# Designing a nanobody against a NIPSNAP domain-containing protein: which side chains matter?

The target is a NIPSNAP domain-containing protein from a marine sediment metagenome. Residue numbers run sequentially along each chain.

Target: MVVYMLTVWYPFNKAQEVTNIVSKYTTFPDFITKWRVFGTAAGKKGVKSYNLIYVQDDKTAEATAYIVRLQQEFTDAVDGYTYKVEILLSMSDMQKAQAVKL

Starting nanobody: DVQLQESGGGLVQAGGSLRLSCAASGSISSMFLVGWWRQAPGKEREFVARITGYGDIKLADSVKGRFTISIDSAENTLALQMNRLKPEDTAVYYCFAFDSERYWGQGTQVTVSS

Predicted complex (target, then binder):
Amino acid sequence: MVVYMLTVWYPFNKAQEVTNIVSKYTTFPDFITKWRVFGTAAGKKGVKSYNLIYVQDDKTAEATAYIVRLQQEFTDAVDGYTYKVEILLSMSDMQKAQAVKL
Amino acid sequence: DVQLQESGGGLVQAGGSLRLSCAASGSISSMFLVGWWRQAPGKEREFVARITGYGDIKLADSVKGRFTISIDSAENTLALQMNRLKPEDTAVYYCFAFDSERYWGQGTQVTVSS
Repeated sequence: MVVYMLTVWYPFNKAQEVTNIVSKYTTFPDFITKWRVFGTAAGKKGVKSYNLIYVQDDKTAEATAYIVRLQQEFTDAVDGYTYKVEILLSMSDMQKAQAVKL
Repeated sequence: DVQLQESGGGLVQAGGSLRLSCAASGSISSMFLVGWWRQAPGKEREFVARITGYGDIKLADSVKGRFTISIDSAENTLALQMNRLKPEDTAVYYCFAFDSERYWGQGTQVTVSS
């Protein structure tokens, strides 16, 4: 299981436009097994959204391409929409990486 | 975490009416988005109607003027009033809700005979 953090920012006055686009995306490719969304107010930056995206093992190329392409629709349609994508490692994966002999 | 259960499907003659209802284990009026999608045999699931947490309503062009979507906050149900039904409205109708995650109901069959 691979987990992505997609962090999104958009102005408060763009929330309706974002909601209209979001409403089109009710299902995802099979390699995305779960997508959890949480938001907060970020002051002058507007809305900040945290997206935890759960992806099948060995599907990171497909998932990254899908996520970035989906974000293009938002950035093209919504002025002030920005995002960041991070791949998250489990604590056990962090341990394994530290043990790698160079 | 949110469970959705549709009811009100059935067999109806063309020109008739049905009212679908969706009960939820969580507060429907507090959702980011709630709505109805449908899937005919051999076709992809398609949008029918939705309400946002801002109260904005959208319907598919194919059902405008015939279908009405509403929330009953007291009963915690989402409804779809379907009037002047056509054979092409035959499908499984799914309740949908989105907040922290996307939730689907099991679906209810609507069959419109000519």

Both the structures and the changes in binding were computed with a prediction model; nothing here was measured in the lab.

## 1. Phe32Trp and Arg102His

Phe32, in CDR1 of the nanobody, lay against the target's Thr19 and Val22. Arg102, in CDR3, hydrogen-bonded through its side chain to the backbone of the target's Tyr25 and rested on Thr26 and Phe28. This mutant changed both residues.

The modelled interface deteriorated badly, and the starting design remained the running best. The nanobody was no longer placed with confidence, so there are no new contacts to read. Histidine is shorter than arginine and may not have kept the bond to Tyr25, but the two mutations weren't separated.

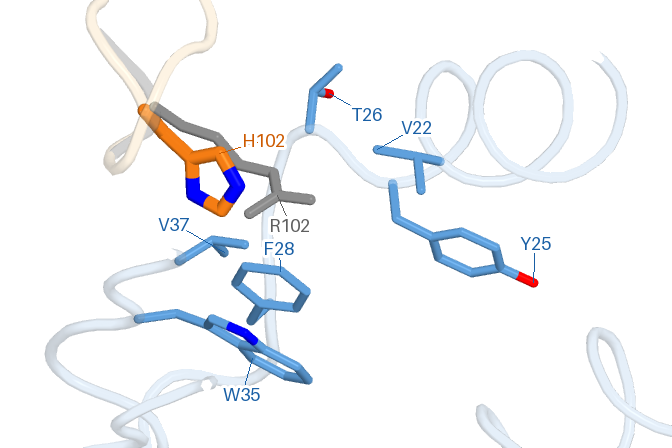
Close-up of Arg102His laid onto the earlier design's pose, with the old side chain gray, the new one orange and target residues including Tyr25, Thr26 and Phe28 in blue. Throughout, dashed lines are the polar contacts of just the one model drawn; the description keeps to bonds found in a majority of the models.

## 2. Ser30Asp and Thr52Ile

Ser30 in CDR1 had no steady contact with the target. Thr52 in CDR2 sat against the target's Thr19. The first mutation introduced a negative charge; the second exchanged a small polar side chain for a bulkier, greasy one.

Again the modelled interface deteriorated badly, and neither mutation was kept. The model gave no dependable placement. Thr52Ile altered a real contact, and its loss of the hydroxyl may have hurt next to polar Thr19, though Ser30Asp can't be excluded.

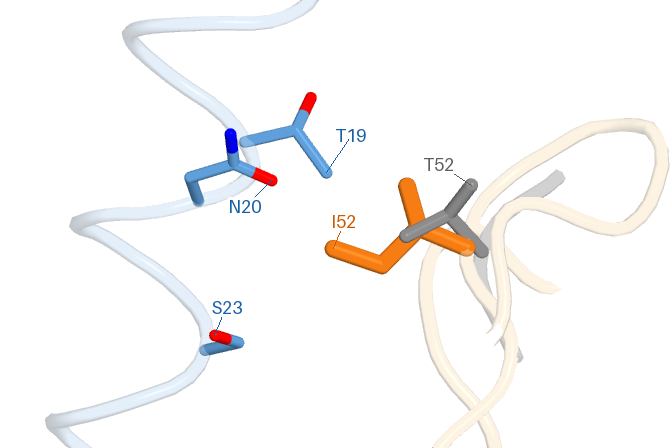
Close-up of Thr52Ile laid onto the earlier design's pose, with the target's Thr19, Asn20 and Ser23.

## 3. Leu33Asn, Asp56Thr and Phe96Leu

All three nanobody residues touched the target: Leu33 (CDR1) met Ser23, Asp56 (CDR2) hydrogen-bonded to Gln16 and lay against it, and Phe96 (CDR3) covered Thr26.

With all three replaced, the modelled interface deteriorated severely, so the running best was unchanged. No trustworthy set of new contacts emerged. One plausible contributor is the loss of the aromatic ring at position 96, but any of the three could be responsible.

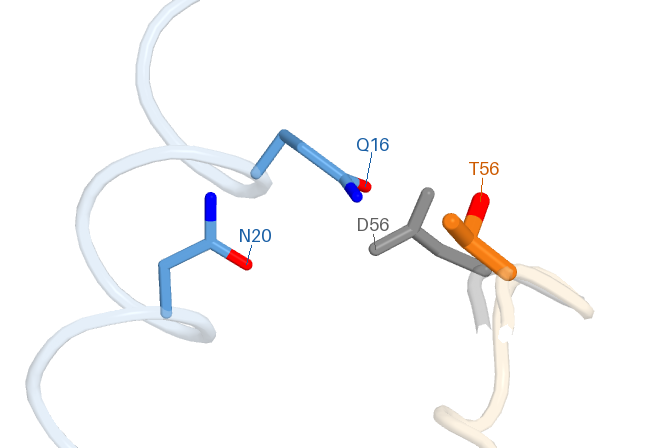
Close-up of Asp56Thr laid onto the earlier design's pose, with the target's Gln16 and Asn20.

## 4. Phe96Ile and Asp99Glu

Here Phe96, the CDR3 residue over the target's Thr26, became isoleucine. Nearby Asp99, which made only glancing contact with the target's Val37, became glutamate.

This mutant fared far worse than the running best, and the predicted docking was lost. Glutamate keeps aspartate's charge and is only slightly longer, so Phe96Ile, which removes a ring, looks the likelier problem. That is an inference, since the pair was tested together.

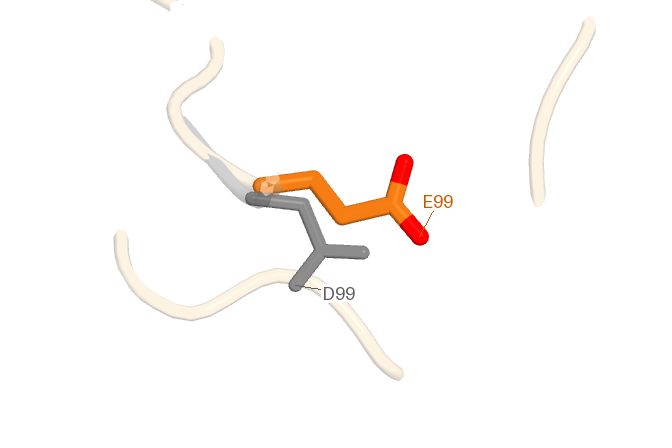
Close-up of Asp99Glu laid onto the earlier design's pose; no target residue is close enough to be drawn.

## 5. Tyr54Gln, Phe98Leu and Glu101Gln

Tyr54 in CDR2 rested on the target's Ala15. In CDR3, Phe98 covered Val22 and Val37, while Glu101 formed a salt bridge with the target's Arg36 and also lay along Lys34.

The modelled interface deteriorated badly, and none of the mutations carried forward. The pose was too uncertain to show replacement contacts. Glutamine has no charge, so the salt bridge to Arg36 could not survive. That probably contributed, but the other two changes are tangled up with it.

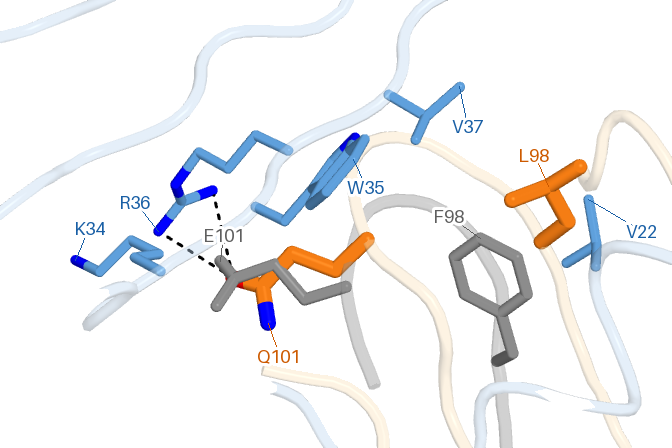
Close-up of Glu101Gln and Phe98Leu, with target residues including Val22, Lys34, Arg36 and Val37.

## 6. Arg50Ser and Phe98Leu

Arg50, in CDR2, hydrogen-bonded to the target's Asn20. Phe98 again started out against Val22 and Val37. This mutant combined a much shorter residue at 50 with leucine at 98.

The outcome was a large deterioration of the modelled interface, leaving the running best in place. No reliable pose came back. Serine is uncharged and far shorter than arginine, so it probably could not reach Asn20 in the same way. The result does not show what Phe98Leu does by itself.

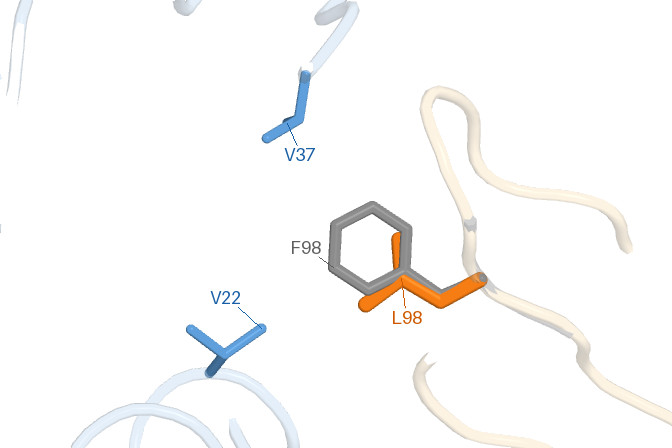
Close-up of Phe98Leu laid onto the earlier design's pose, with the target's Val22 and Val37.

## 7. Phe32Leu, Leu33Thr and Arg102Lys

Two CDR1 neighbors changed here: Phe32, against Thr19 and Val22, and Leu33, against Ser23. In CDR3, Arg102, with its bond to the Tyr25 backbone and its contacts to Thr26 and Phe28, became lysine.

The modelled interface deteriorated badly once more, and all three mutations were dropped. The model could not settle on a binding position. Leucine and threonine both offer less surface than the residues they replaced, which may have weakened the CDR1 contact. Lysine's share of the loss is unknown.

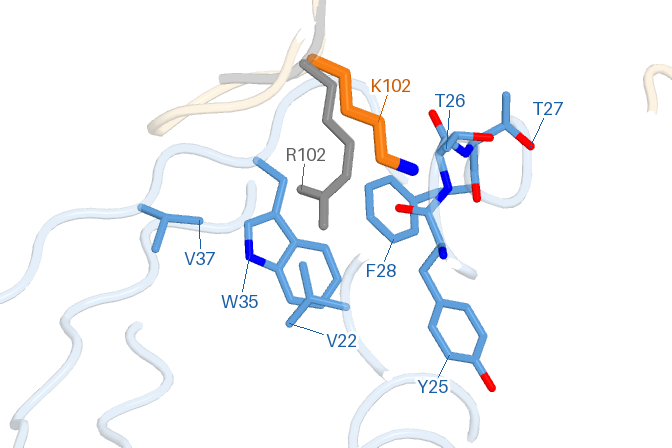
Close-up of Arg102Lys laid onto the earlier design's pose, with target residues including Tyr25, Thr26 and Phe28.

## 8. Phe32Tyr and Ser100Asn

Phe32 still lay against the target's Thr19 and Val22. Ser100, in CDR3, paired backbone to backbone with Val37 and sat against Phe38. Tyrosine adds a hydroxyl to the ring at 32; asparagine adds a larger polar group at 100.

The modelled interface improved, and both mutations entered the running best. Tyr32 kept its predecessor's contacts and gained a hydrogen bond to Thr19. Asn100 kept the backbone pairing and added a side-chain bond to the Val37 backbone, while the unchanged Tyr54 also came to rest on Gln16. The added polar groups probably helped, but the credit can't be divided between them.

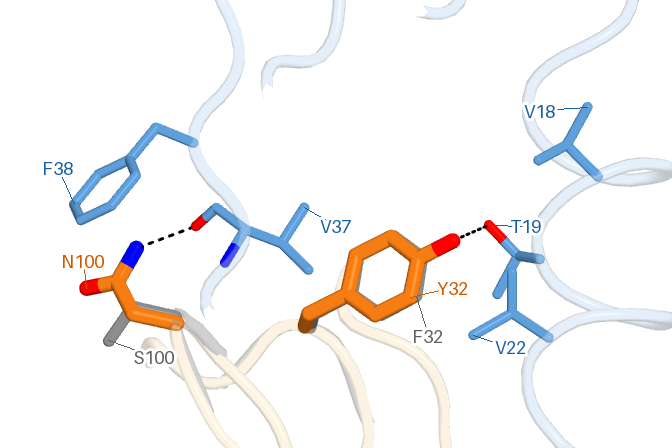
Close-up of Ser100Asn and Phe32Tyr, with target residues including Thr19, Val22, Val37 and Phe38.

## 9. Phe96Ser and Phe98Tyr

Both mutations fell in CDR3. Phe96 covered the target's Thr26, and Phe98 covered Val22 and Val37. One ring was removed altogether, while the other gained a hydroxyl.

Compared with the new running best, the modelled interface deteriorated badly, and neither mutation was kept. Confidence in the pose disappeared. Serine is too small to replace phenylalanine's surface over Thr26, a reasonable suspect. Whether Tyr98 did harm too is unresolved.

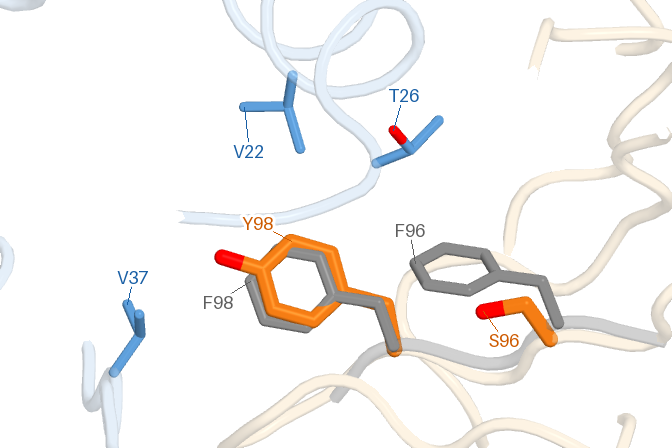
Close-up of Phe98Tyr and Phe96Ser, with the target's Val22, Thr26 and Val37.

## 10. Phe96Ile, Asp99Tyr and Arg102Lys

This mutant altered three CDR3 positions: Phe96 over Thr26, Asp99 at the edge of Val37, and Arg102, which bonded to the Tyr25 backbone and touched Thr26 and Phe28.

The modelled interface deteriorated severely, so the running best stood. There was no credible pose from which to read new contacts. Asp99Tyr replaced a small charged residue with a large aromatic one, which may have disturbed the loop. The other two mutations also hit contact residues, so the cause stays open.

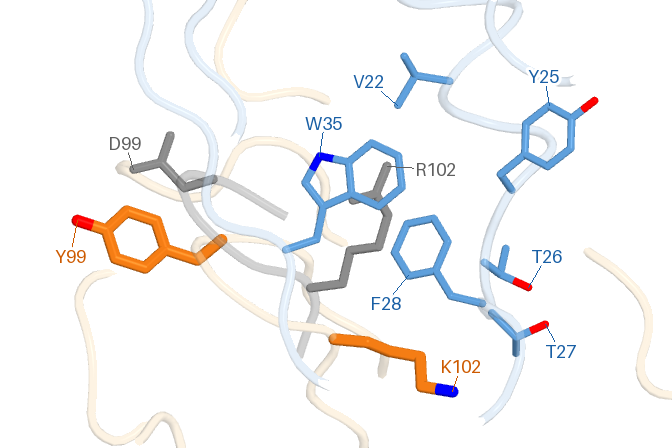
Close-up of Arg102Lys and Asp99Tyr, with target residues including Val22, Tyr25, Thr26 and Phe28.

## 11. Leu33Ile and Thr52Ile

Leu33 in CDR1 touched the target's Ser23, and Thr52 in CDR2 touched Thr19. Both became isoleucine.

The modelled interface was far worse than the running best, and both mutations were discarded. The nanobody's position became unreliable. Leucine and isoleucine are alike in size and greasiness, so Thr52Ile, which gives up a polar group, seems the more likely source of trouble. The pairing prevents a firm verdict.

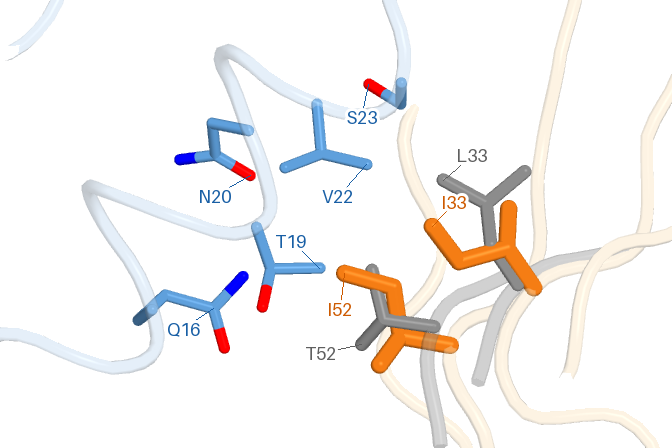
Close-up of Leu33Ile and Thr52Ile, with target residues including Thr19, Asn20, Val22 and Ser23.

## 12. Phe98Arg

This was a single mutation. Phe98 in CDR3 lay against two greasy target residues, Val22 and Val37, and was replaced by a long, positively charged arginine.

The modelled interface deteriorated badly, and Phe98 stayed in the running best. The predicted complex lost its definition. With nothing else changed, the loss belongs to this mutation. The likely reason is that a charged side chain is poorly suited to a spot lined by two valines.

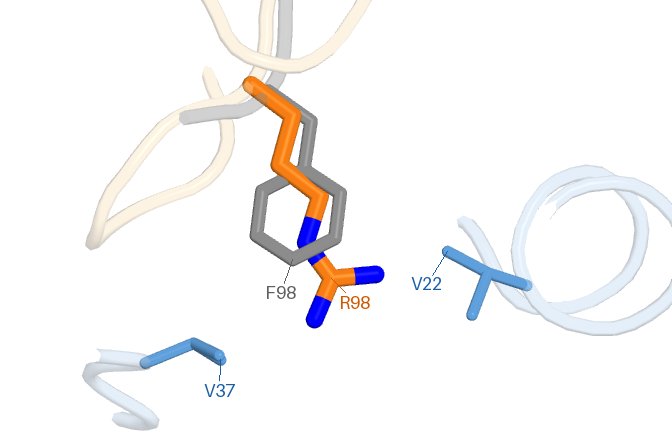
Close-up of Phe98Arg, with the target's Val22 and Val37.

## 13. Tyr32Asp, Phe98His and Asn100Ser

Tyr32 held its hydrogen bond to Thr19 and its contact with Val22. Phe98 lay on Val22 and Val37. Asn100 bonded to Val37 and touched Phe38; its mutation restored the starting design's serine.

The modelled interface deteriorated badly, and the running best kept all three of its residues. No dependable contacts replaced the old ones. Since Ser100 had been present in the starting design, the other two are stronger suspects: aspartate puts a charge where an aromatic ring had met Val22. Their separate effects are unknown.

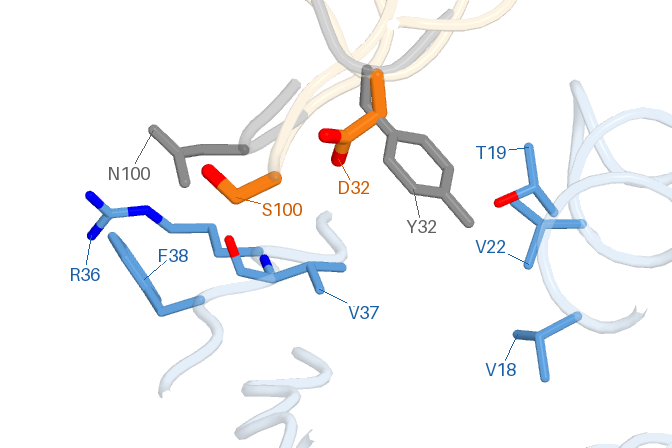
Close-up of Asn100Ser and Tyr32Asp laid onto the earlier design's pose, with target residues including Thr19, Val22, Val37 and Phe38.

## 14. Gly53Ile

Gly53 sits in CDR2, beside Tyr54, and had no steady contact with the target. This single mutation gave it a bulky, greasy side chain.

The modelled interface improved, and Ile53 joined the running best. Ile53 itself still made no steady contact, but neighboring Tyr54 now reached Thr19 as well as Ala15 and Gln16. The gain may therefore be indirect, with the bulkier residue favoring a useful loop shape, although the contacts alone don't prove it.

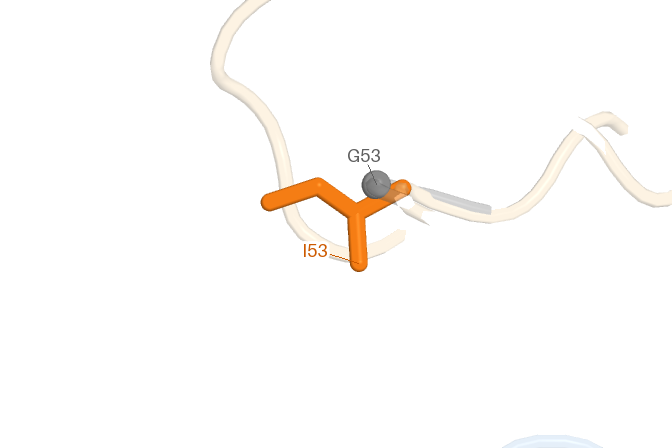
Close-up of Gly53Ile; no target residue is close enough to be drawn.

## 15. Tyr54His, Phe96Gln and Arg102Met

Tyr54 now touched Ala15, Gln16 and Thr19. Phe96 covered Thr26, and Arg102 combined its bond to the Tyr25 backbone with contacts to Thr26 and Phe28. All three were replaced.

The modelled interface deteriorated badly, and the running best was retained. The placement could not be trusted. Methionine's side chain is uncharged and a poor hydrogen-bonding partner, so the link to Tyr25 was probably lost. Two other contact residues changed as well, so the blame is shared.

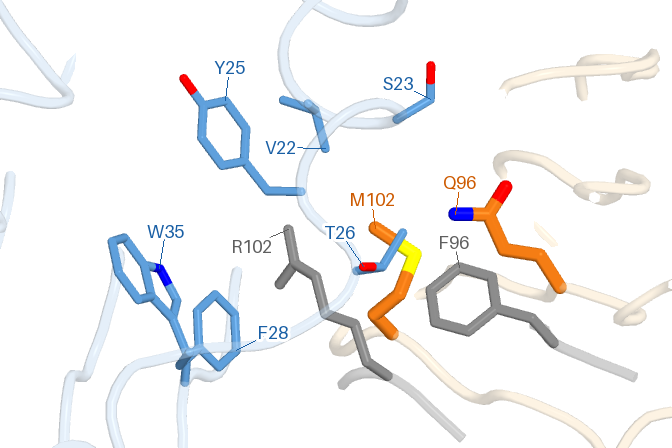
Close-up of Arg102Met and Phe96Gln, with target residues including Tyr25, Thr26 and Phe28.

## 16. Ser30Gly, Leu33Ile and Phe98Leu

Ser30 in CDR1 had no steady target contact. Leu33, also in CDR1, touched Ser23, and Phe98 in CDR3 lay against Val22 and Val37.

The modelled interface improved, and all three mutations were carried into the running best. Ile33 now touched Thr19 and Val22 as well as Ser23. Leu98 only grazed the two valines, and Gly30 remained without steady contact. The broader contact from Ile33 is the most visible explanation, but the three mutations were not tested separately.

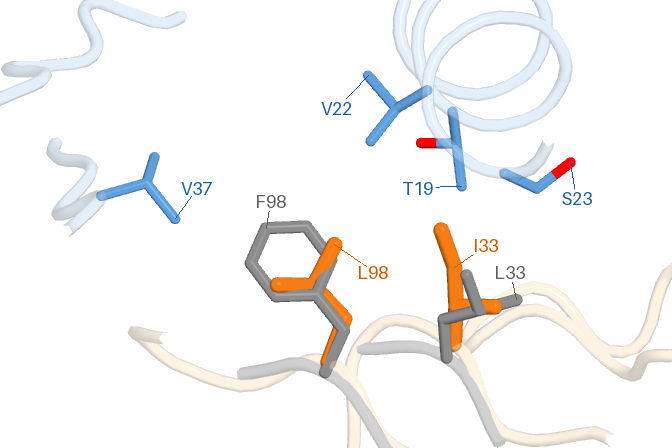
Close-up of Leu33Ile and Phe98Leu, with the target's Thr19, Val22, Ser23 and Val37.

## 17. Ile33Tyr and Thr52Asn

Ile33 touched Thr19, Val22 and Ser23, while Thr52 still sat against Thr19. This mutant placed a large aromatic residue at 33 and a longer polar one at 52.

The modelled interface deteriorated badly, and both mutations were rejected. The model lost its grip on the pose. Tyrosine is much larger than isoleucine and may not have fitted the same space, though Thr52Asn could also have contributed.

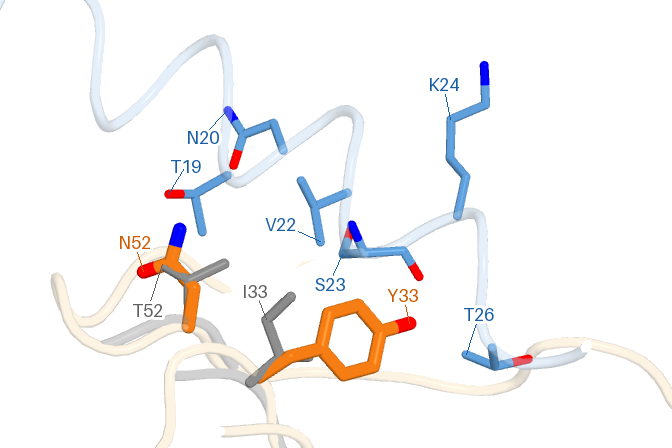
Close-up of Ile33Tyr and Thr52Asn laid onto the earlier design's pose, with target residues including Thr19, Asn20, Val22 and Ser23.

## 18. Tyr32Trp and Arg102Met

Tyr32 hydrogen-bonded to Thr19 and lay against Thr19 and Val22. Arg102 held the Tyr25 backbone and touched Thr26 and Phe28.

The modelled interface deteriorated plainly, and the running best did not change. This time the contacts could be read. Trp32 kept the bond to Thr19 and added contact with Val37. Met102 still touched Thr26 and Phe28 but lost the bond to Tyr25. That lost bond is the likeliest reason, though Trp32 may have had costs the contacts don't show.

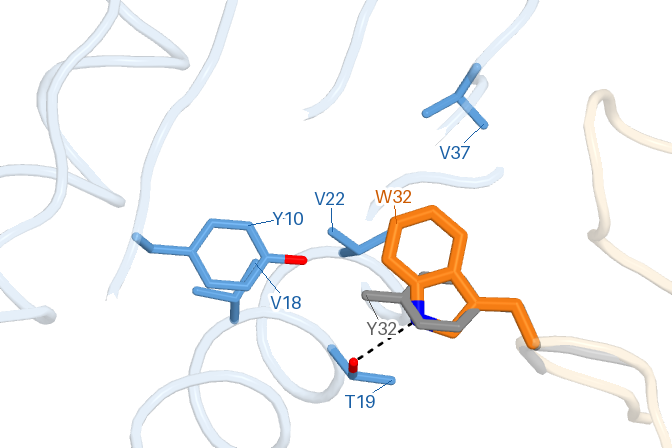
Close-up of Tyr32Trp, with target residues including Thr19, Val22 and Val37.

## The best design

Mutant 16 finished as the best design, with a modelled interface far better than the starting one. It carries Ser30Gly, Phe32Tyr, Leu33Ile, Gly53Ile, Phe98Leu and Ser100Asn.

Final nanobody: DVQLQESGGGLVQAGGSLRLSCAASGSISGMYIVGWWRQAPGKEREFVARITIYGDIKLADSVKGRFTISIDSAENTLALQMNRLKPEDTAVYYCFALDNERYWGQGTQVTVSS

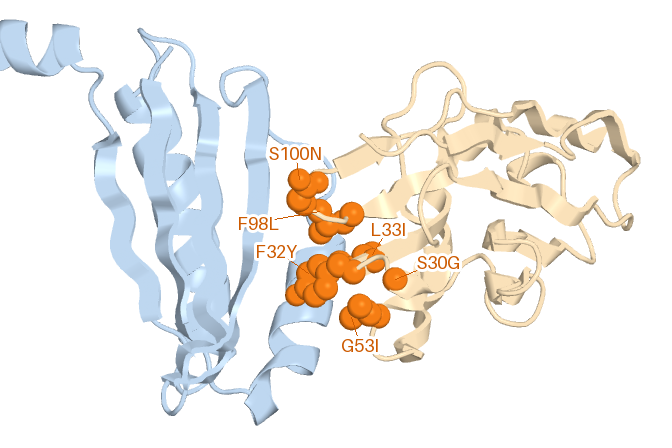
The whole final complex, with the target pale blue, the nanobody pale orange and the side chains that differ from the start shown as orange spheres.

## What this target wants from a binder

The predictions favor a CDR1 that covers the target's helix around Thr19, Val22 and Ser23. Position 32 suits an aromatic residue that can also hydrogen-bond, such as tyrosine. Position 33 seems to suit a mid-sized greasy residue; isoleucine appeared in both a failed pair and an improved mutant, so its partners matter.

In CDR2, the predictions favor keeping Arg50 for its hydrogen bonding, Thr52 beside Thr19, and Tyr54 over Ala15, Gln16 and Thr19. Every mutant that changed one of these fared far worse, but always alongside other mutations. Isoleucine at 53 helped on its own, without steady contact.

In CDR3, the predictions favor an aromatic residue at 96, a negative charge at 101 to pair with Arg36, and arginine at 102 to hold the Tyr25 backbone. These lessons also come from combined mutations. Position 98 tolerated leucine in the best design, whereas arginine there was damaging by itself, so charge is best avoided near Val22 and Val37. Asparagine at 100 is a reasonable choice: it arrived with an improvement, although the final model keeps only its backbone pairing with Val37 and its contact with Phe38.